Scientist: The target is small RNA 2'-O-methyltransferase from Pseudomonadota.

Target sequence: MTGWLHAQRLDAVRDVIRDRHARSVLDLGCGDGDLLVRIARENGVERVVGIDVCARSLERLRARLDADGPPHATVEILHASLLDAPDRLCGFDCAVLVETIEHLDAGRLGAFERAILGRLRPSTVVVTTPNAEFNALLGVPAHRFRHPDHHFEWDRARFRRWARGAAGRHGYHVGCFDIAGCHPQLGGASQMAVFDLSAPDTGRRTDEADGDHVDDVDVGR

Starting minibinder: MSEADKKTVRKLVKKMKGRFSDVENSKEKKSKYENHDLYEAAASEFIEFISKLPVSAMPFIMRVVA

Folding the sequences together gives this model.
């Protein structure tokens, strides 16, 4: 069962996959496969690999895949740390990390960045995470995270600073977007960074054109 | 902003805060996807409603949420 905000989050990620014409997709932190099963049926997607540390979530995912019947795409499920994804997964068209990085210890974020952007180097990487500025609209007290298992929740300035730094360190272009709701002053319930090895096509976006510059991580809203 | 809209905002905020309090008091924490559903479900109706309101309503909305 997918709530309105989460459906918008998943749709935003699927839009990127489609707009980049990704044929191979890594779902890093795939959980019970709410996104993965949708990706596996996306037109043009030929291969999906899901990776997660939670065996119980993966049991539910396998049961879901069995019940749904075989998708067009080849699906592989790995029980492992996303930080230790095997080298055979290098060079995928797209990797997605949906609501995943906030579960990492902050001291390990550099290792995550190096493993994904440095070693695996997908053509496109999509990262979503909570927008702390939106917490008030969700009824979350000011001194609390949305979930006790979150190790951090960033405002948009902090997330964009990280995204720009990570992109620069590894030779990616990056744009940042509000997703899962849209509030003029507070943004969305989540925020999304899209990293691309090649400069994105400026004619395909509805927002401000970014012009092919590698250093411009503020796409504007 | 109409008085009817203000009344609706107050009603939805009360509902959302009650749901958040119930989740926090349960002591039972689930997978990341289940927690998204618990915390966001009550908020979804509120967020959808205020998305239709003009920007000028935001100071009132934030006062009610605080």
């Amino acid at each position: 069962m997918t709530g309105w905000l989460h459906a918008q989050r998943l749709d935003a990620v699927r839009d990127v996959i489609r707009d980049r014409h990704a044929r191979s997709v890594l779902d890093l932190g795939c959980g019970d496969g709410d996104l993965l099963v949708r990706i596996a049926r996306e037109n043009g997607v030929e291969r999906v690999v899901g990776i997660d540390v939670c065996a119980r979530s993966l049991e539910r995912l396998r049961a879901r895949l069995d019940a749904d019947g075989p998708p067009h795409a080849t699906v592989e499920i790995l029980h492992a740390s996303l930080l230790d994804a095997p080298d055979r997964l290098c060079g995928f068209d797209c990797a997605v990390l949906v609501e995943t990085i906030e579960h990492l210890d902050a001291g390990r974020l550099g290792a995550f960045e190096r493993a994904i952007l440095g070693r695996l180097r997908p053509s496109t990487v999509v990262v979503t995470t909570p927008n702390a500025e939106f917490n008030a609209l969700l009824g979350v007290p000011a001194h609390r995270f949305r979930h006790p298992d979150h190790h951090f929740e960033w405002d948009r300035a902090r997330f964009r600073r990280w995204a720009r730094g990570a992109a620069g360190r590894h030779g990616y272009h990056v744009g940042c977007f509000d997703i899962a709701g849209c509030h003029p002053q507070l943004g969305g319930a989540s925020q999304m960074a899209v990293f691309d090895l090649s400069a994105p096509d400026t004619g395909r976006r509805t927002d401000e054109a970014d012009g092919d510059h590698v250093d411009d991580v503020d796409v504007g809203r | 902003m109409s008085e009817a809209d203000k009344k609706t905002v107050r009603k939805l905020v009360k509902k959302m805060k009650g749901r958040f309090s119930d989740v926090e008091n349960s002591k039972e924490k689930k997978s990341k996807y289940e927690n998204h559903d618990l915390y966001e479900a009550a908020a979804s109706e509120f967020i959808e409603f205020i998305s239709k309101l003009p920007v000028s309503a935001m100071p009132f909305i934030m006062r009610v949420v605080a």

Colleague: All structures and outcomes here come from computation, not from experiment.

Scientist: What does mutating the binder's methionine 58 to arginine do?

Colleague: Predicted binding is far stronger, making this the current lead. The starting design has no reliable placement, whereas this candidate docks with Arg58, in helix 3, against target Pro184. That contact alone hardly explains so large a gain.

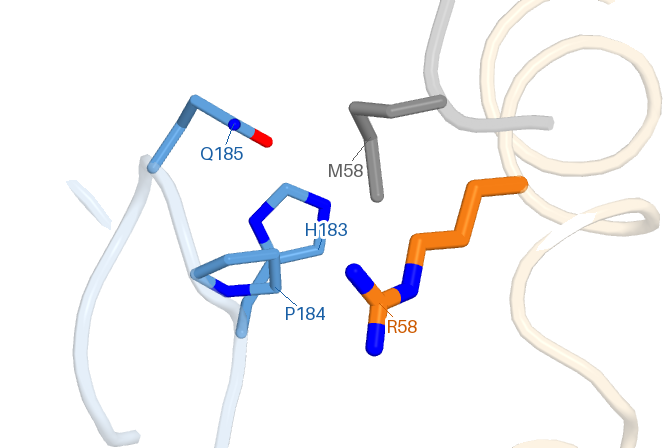
Methionine 58 to arginine near target His183, Pro184 and Gln185, with the old side chain gray, the new one orange and target residues blue. Here and below, any dashes link polar atoms that lie close in one sampled model; a bond that most other predictions lack is treated as absent in the text.

Scientist: And isoleucine 47 to methionine, in helix 2?

Colleague: It greatly underperforms in silico. Ile47 sits against a hydrophobic patch of target Trp4, Leu5, Phe134, Leu137 and Leu138. With methionine, the binder's placement becomes uncertain, so the lead stays.

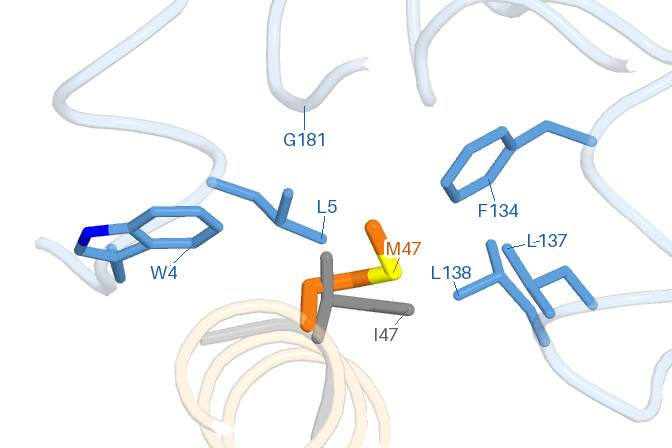
Isoleucine 47 to methionine among target Trp4, Leu5, Phe134, Leu137 and Leu138.

Scientist: What about histidine 36 to serine, in the same helix?

Colleague: Predicted binding is far weaker. His36 hydrogen-bonds to the backbone of target Arg146 and rests against His147 and Pro148. Serine is probably too short to do the same, and no clear binding mode emerges.

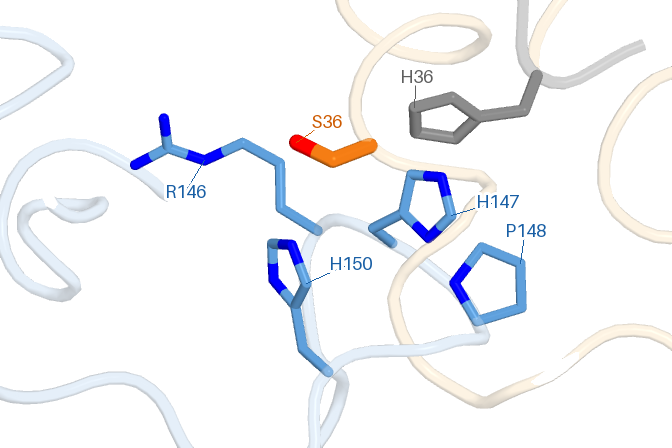
Histidine 36 to serine, overlaid on the earlier pose, beside target Arg146, His147 and Pro148.

Scientist: How does lysine 17 to glutamate fare?

Colleague: This candidate underperforms in silico by a wide margin. Lys17, in helix 1, touches target Gly139, and with glutamate the docking is unreliable. The charge reversal may matter, though that contact doesn't show why.

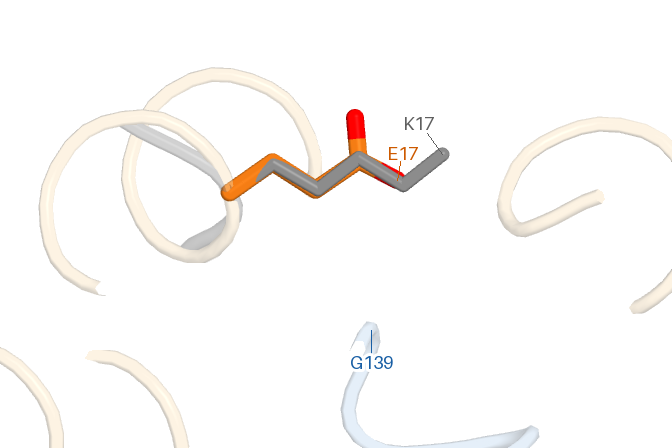
Lysine 17 to glutamate near target Gly139.

Scientist: And serine 44 to aspartate, in helix 2?

Colleague: It greatly outperforms in silico and becomes the current lead. Ser44 lies against target Gly3 and Trp4 and hydrogen-bonds to the Leu5 backbone. Aspartate keeps all this and adds a bond to the Trp4 backbone, plausibly because exposed amides at the start of a helix welcome an acceptor. Binder Glu24 also gains contact with target Arg144.

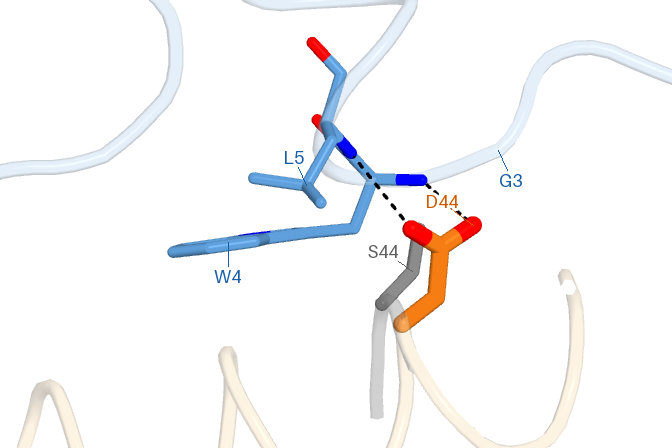
Serine 44 to aspartate beside target Gly3, Trp4 and Leu5.

Scientist: What happens with phenylalanine 46 to asparagine?

Colleague: Predicted binding is much weaker. Phe46, in helix 2, leans on target Leu137. A small polar side chain likely covers that leucine poorly, and the candidate finds no convincing placement.

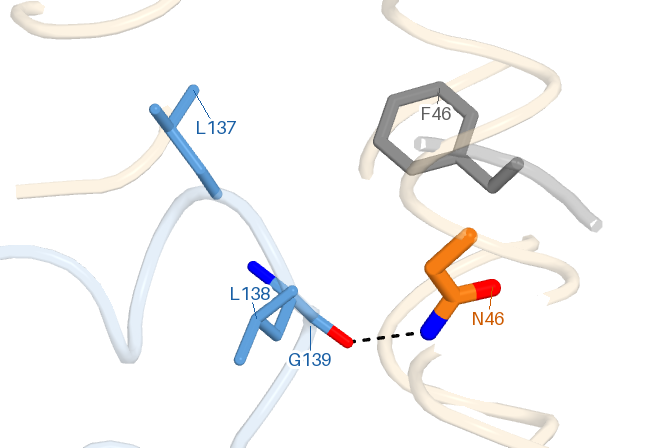
Phenylalanine 46 to asparagine near target Leu137, Leu138 and Gly139.

Scientist: Suppose arginine 19 to lysine is paired with isoleucine 47 to methionine?

Colleague: The pair underperforms heavily in silico, with no dependable docking. In the lead, Arg19 of helix 1 makes no consistent target contact, while Ile47 occupies the hydrophobic patch. The earlier methionine result casts suspicion on position 47, but the two effects aren't separated here.

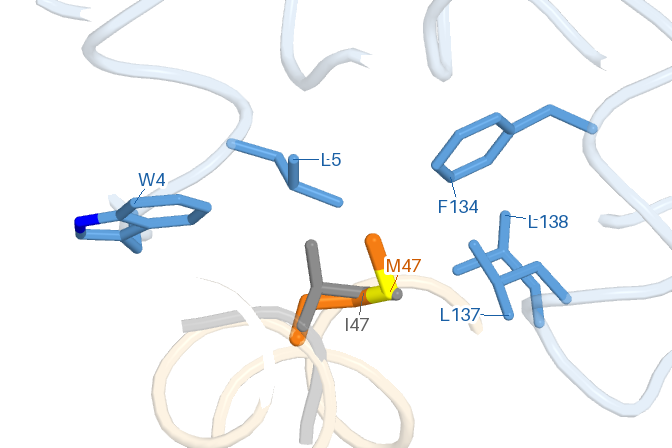
Isoleucine 47 to methionine, overlaid on the earlier pose, among target Trp4, Leu5, Phe134, Leu137 and Leu138.

Scientist: And phenylalanine 46 to aspartate?

Colleague: Predicted binding is far weaker, and the placement is again uncertain. Both polar replacements for the ring cost heavily, suggesting that target Leu137 needs a nonpolar partner here.

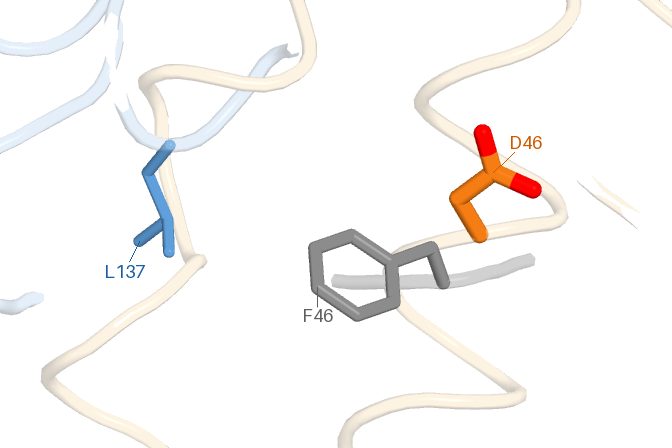
Phenylalanine 46 to aspartate, overlaid on the earlier pose, beside target Leu137.

Scientist: What about aspartate 44 to glutamine with glutamate 48 to valine?

Colleague: Together they greatly underperform in silico. Both helix 2 positions still touch target Trp4, but Gln44 loses the Gly3 contact and both backbone bonds. The binder shifts: its Met16 and Phe20 gain contacts, while its Glu24, Lys32 and Tyr33 lose some. Glutamine may be too long, though valine could share the blame.

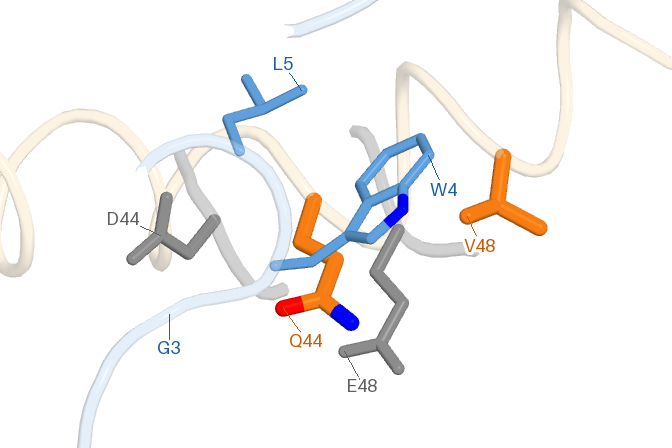
Aspartate 44 to glutamine and glutamate 48 to valine near target Gly3, Trp4 and Leu5.

Scientist: How about phenylalanine 20 to leucine, in helix 1?

Colleague: Predicted binding is weaker. Phe20 spans target Val140, Pro141 and Arg144, whereas leucine reaches only Val140, and binder Lys17 leaves target Gly139. This loop seems to prefer a broad ring.

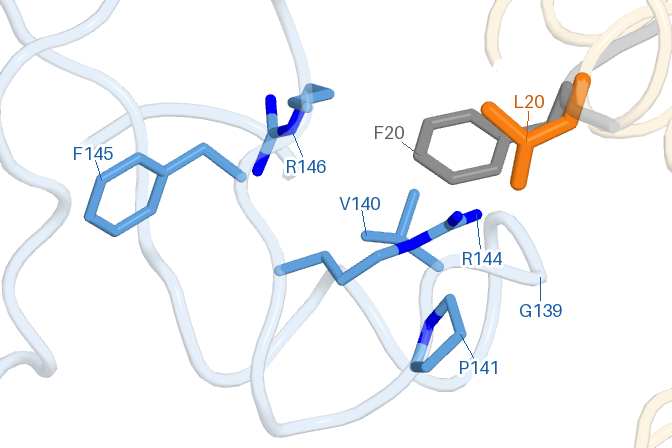
Phenylalanine 20 to leucine against target Val140, Pro141 and Arg144.

Scientist: And isoleucine 47 to methionine with arginine 58 to methionine?

Colleague: This candidate outperforms in silico, and both mutations enter the current lead. Met47 touches the same five target residues as isoleucine. The restored Met58 meets target His183 instead of Pro184. Binder Met62 gains target Ala136 and Leu137, while binder Lys17 loses Gly139. Met47 fares poorly in both candidates carrying Arg58, so its value appears to depend on position 58, but neither mutation can take sole credit.

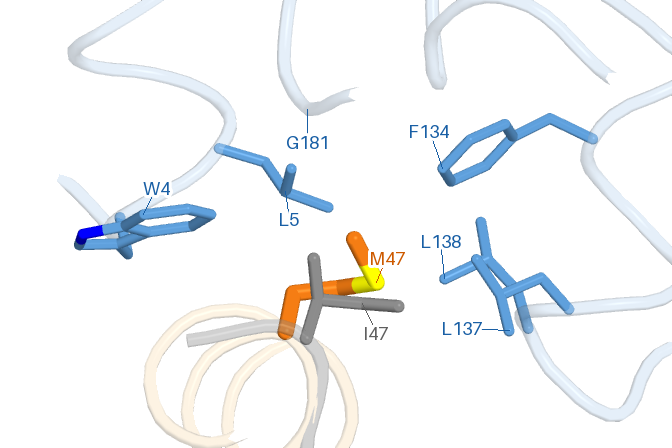
Isoleucine 47 to methionine beside target Trp4, Leu5, Phe134, Leu137 and Leu138.

Scientist: What comes of histidine 36 to glutamine plus alanine 43 to tryptophan?

Colleague: Much weaker predicted binding. Gln36 preserves histidine's contacts, including the hydrogen bond. Ala43, in helix 2, only grazes target Leu138, while tryptophan presses against Leu138 and Arg146, and binder Met62 loses target Ala136. Crowding is possible, but neither mutation is tested alone.

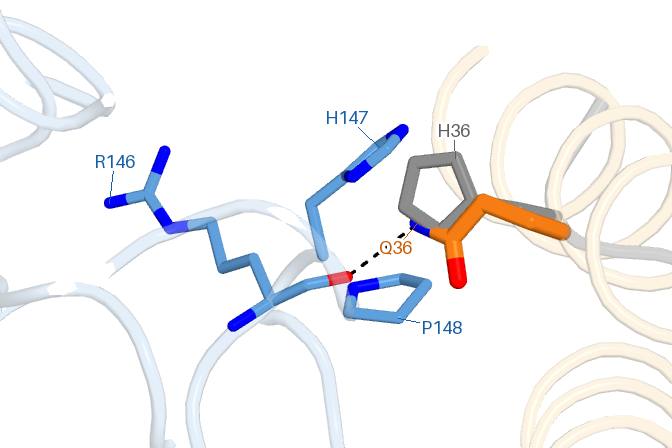
Histidine 36 to glutamine beside target Arg146, His147 and Pro148.

Scientist: And phenylalanine 20 to tryptophan?

Colleague: Predicted binding is about the same, so Phe20 stays. Either ring covers target Val140, Pro141, Arg144 and Arg146, consistent with an aromatic preference that phenylalanine already satisfies.

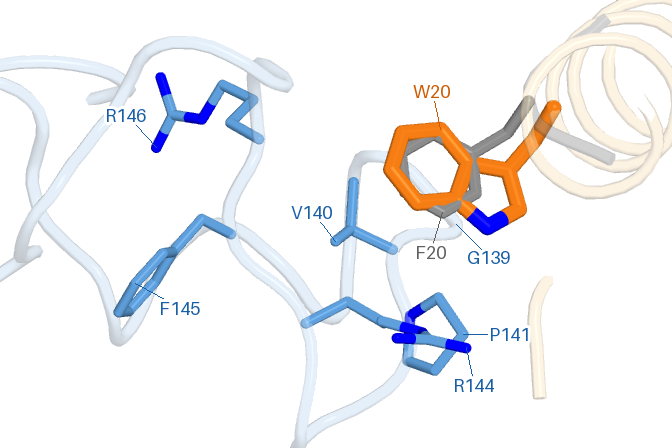
Phenylalanine 20 to tryptophan against target Val140, Pro141, Arg144 and Arg146.

Scientist: What does methionine 47 to valine do?

Colleague: It underperforms sharply in silico. Valine retains target Trp4, Leu5 and Phe134 but loses Leu137 and Leu138. Although hydrophobic, it is apparently too short to bridge the patch as isoleucine and methionine can.

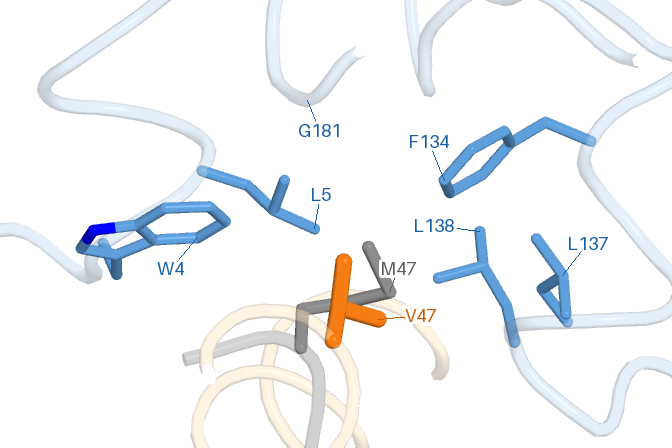
Methionine 47 to valine among target Trp4, Leu5, Phe134, Leu137 and Leu138.

Scientist: And histidine 36 to leucine?

Colleague: Predicted binding becomes far weaker. Leucine's side chain cannot hydrogen-bond, and it keeps none of histidine's contacts. The binder shifts, pulling its Lys32 and Tyr33 off the target's His147–Pro148 stretch. A new salt bridge from binder Glu40 to target Arg9 evidently doesn't compensate.

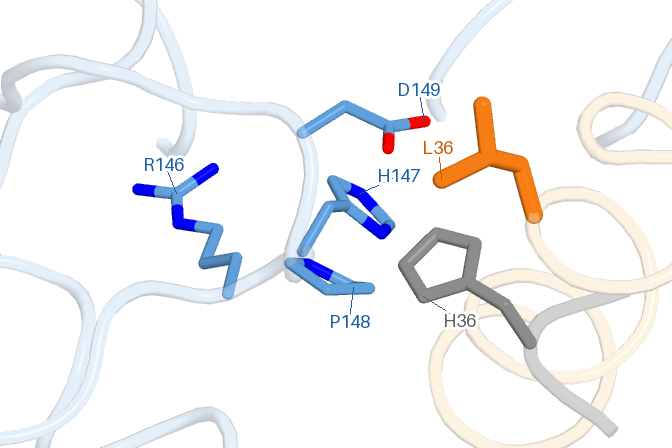
Histidine 36 to leucine near target Arg146, His147, Pro148 and Asp149.

Scientist: How does aspartate 44 to asparagine compare?

Colleague: It roughly ties in silico, and Asp44 stays. Asparagine keeps the contacts with target Gly3 and Trp4 and the backbone bonds to Trp4 and Leu5, suggesting that length and hydrogen bonding matter more than charge.

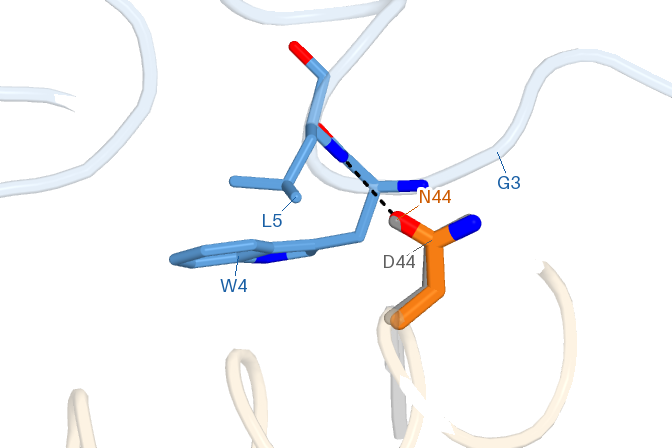
Aspartate 44 to asparagine beside target Gly3, Trp4 and Leu5.

Scientist: Which candidate is best overall?

Colleague: The one carrying serine 44 to aspartate and isoleucine 47 to methionine, with position 58 back at methionine. Its modelled interface is well defined, and predicted binding is far stronger than at the start.

Final sequence: MSEADKKTVRKLVKKMKGRFSDVENSKEKKSKYENHDLYEAAADEFMEFISKLPVSAMPFIMRVVA

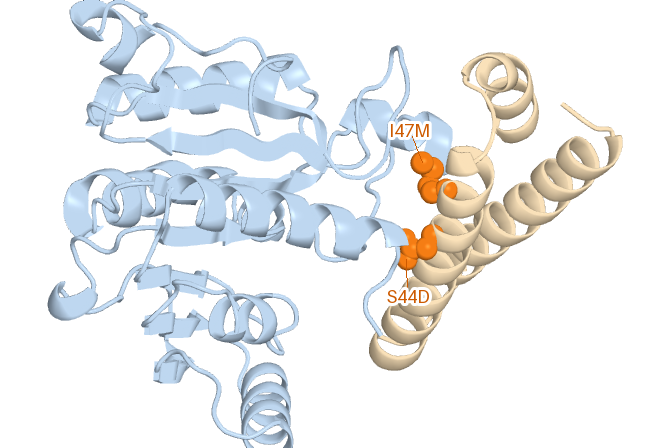
The whole final complex, with the target pale blue, the binder pale orange and its changed side chains, Asp44 and Met47, as orange spheres.

Scientist: So what does this target want from a binder?

Colleague: The predictions favor an interface carried mainly by binder helix 2. Position 47 needs a hydrophobic side chain long enough to reach from target Trp4 to Leu138, with Phe46 alongside covering target Leu137. Aspartate or asparagine at 44 bonds to the target backbone at Trp4 and Leu5, and histidine at 36 holds the target's Arg146 loop. In helix 1, phenylalanine or tryptophan at 20 covers the surface around target Pro141.

They disfavor valine at 47, small polar residues at 46, serine or leucine at 36, leucine at 20 and glutamate at 17. They also argue for judging positions together, since Met47 is favored alongside Met58 but not in the candidates carrying Arg58.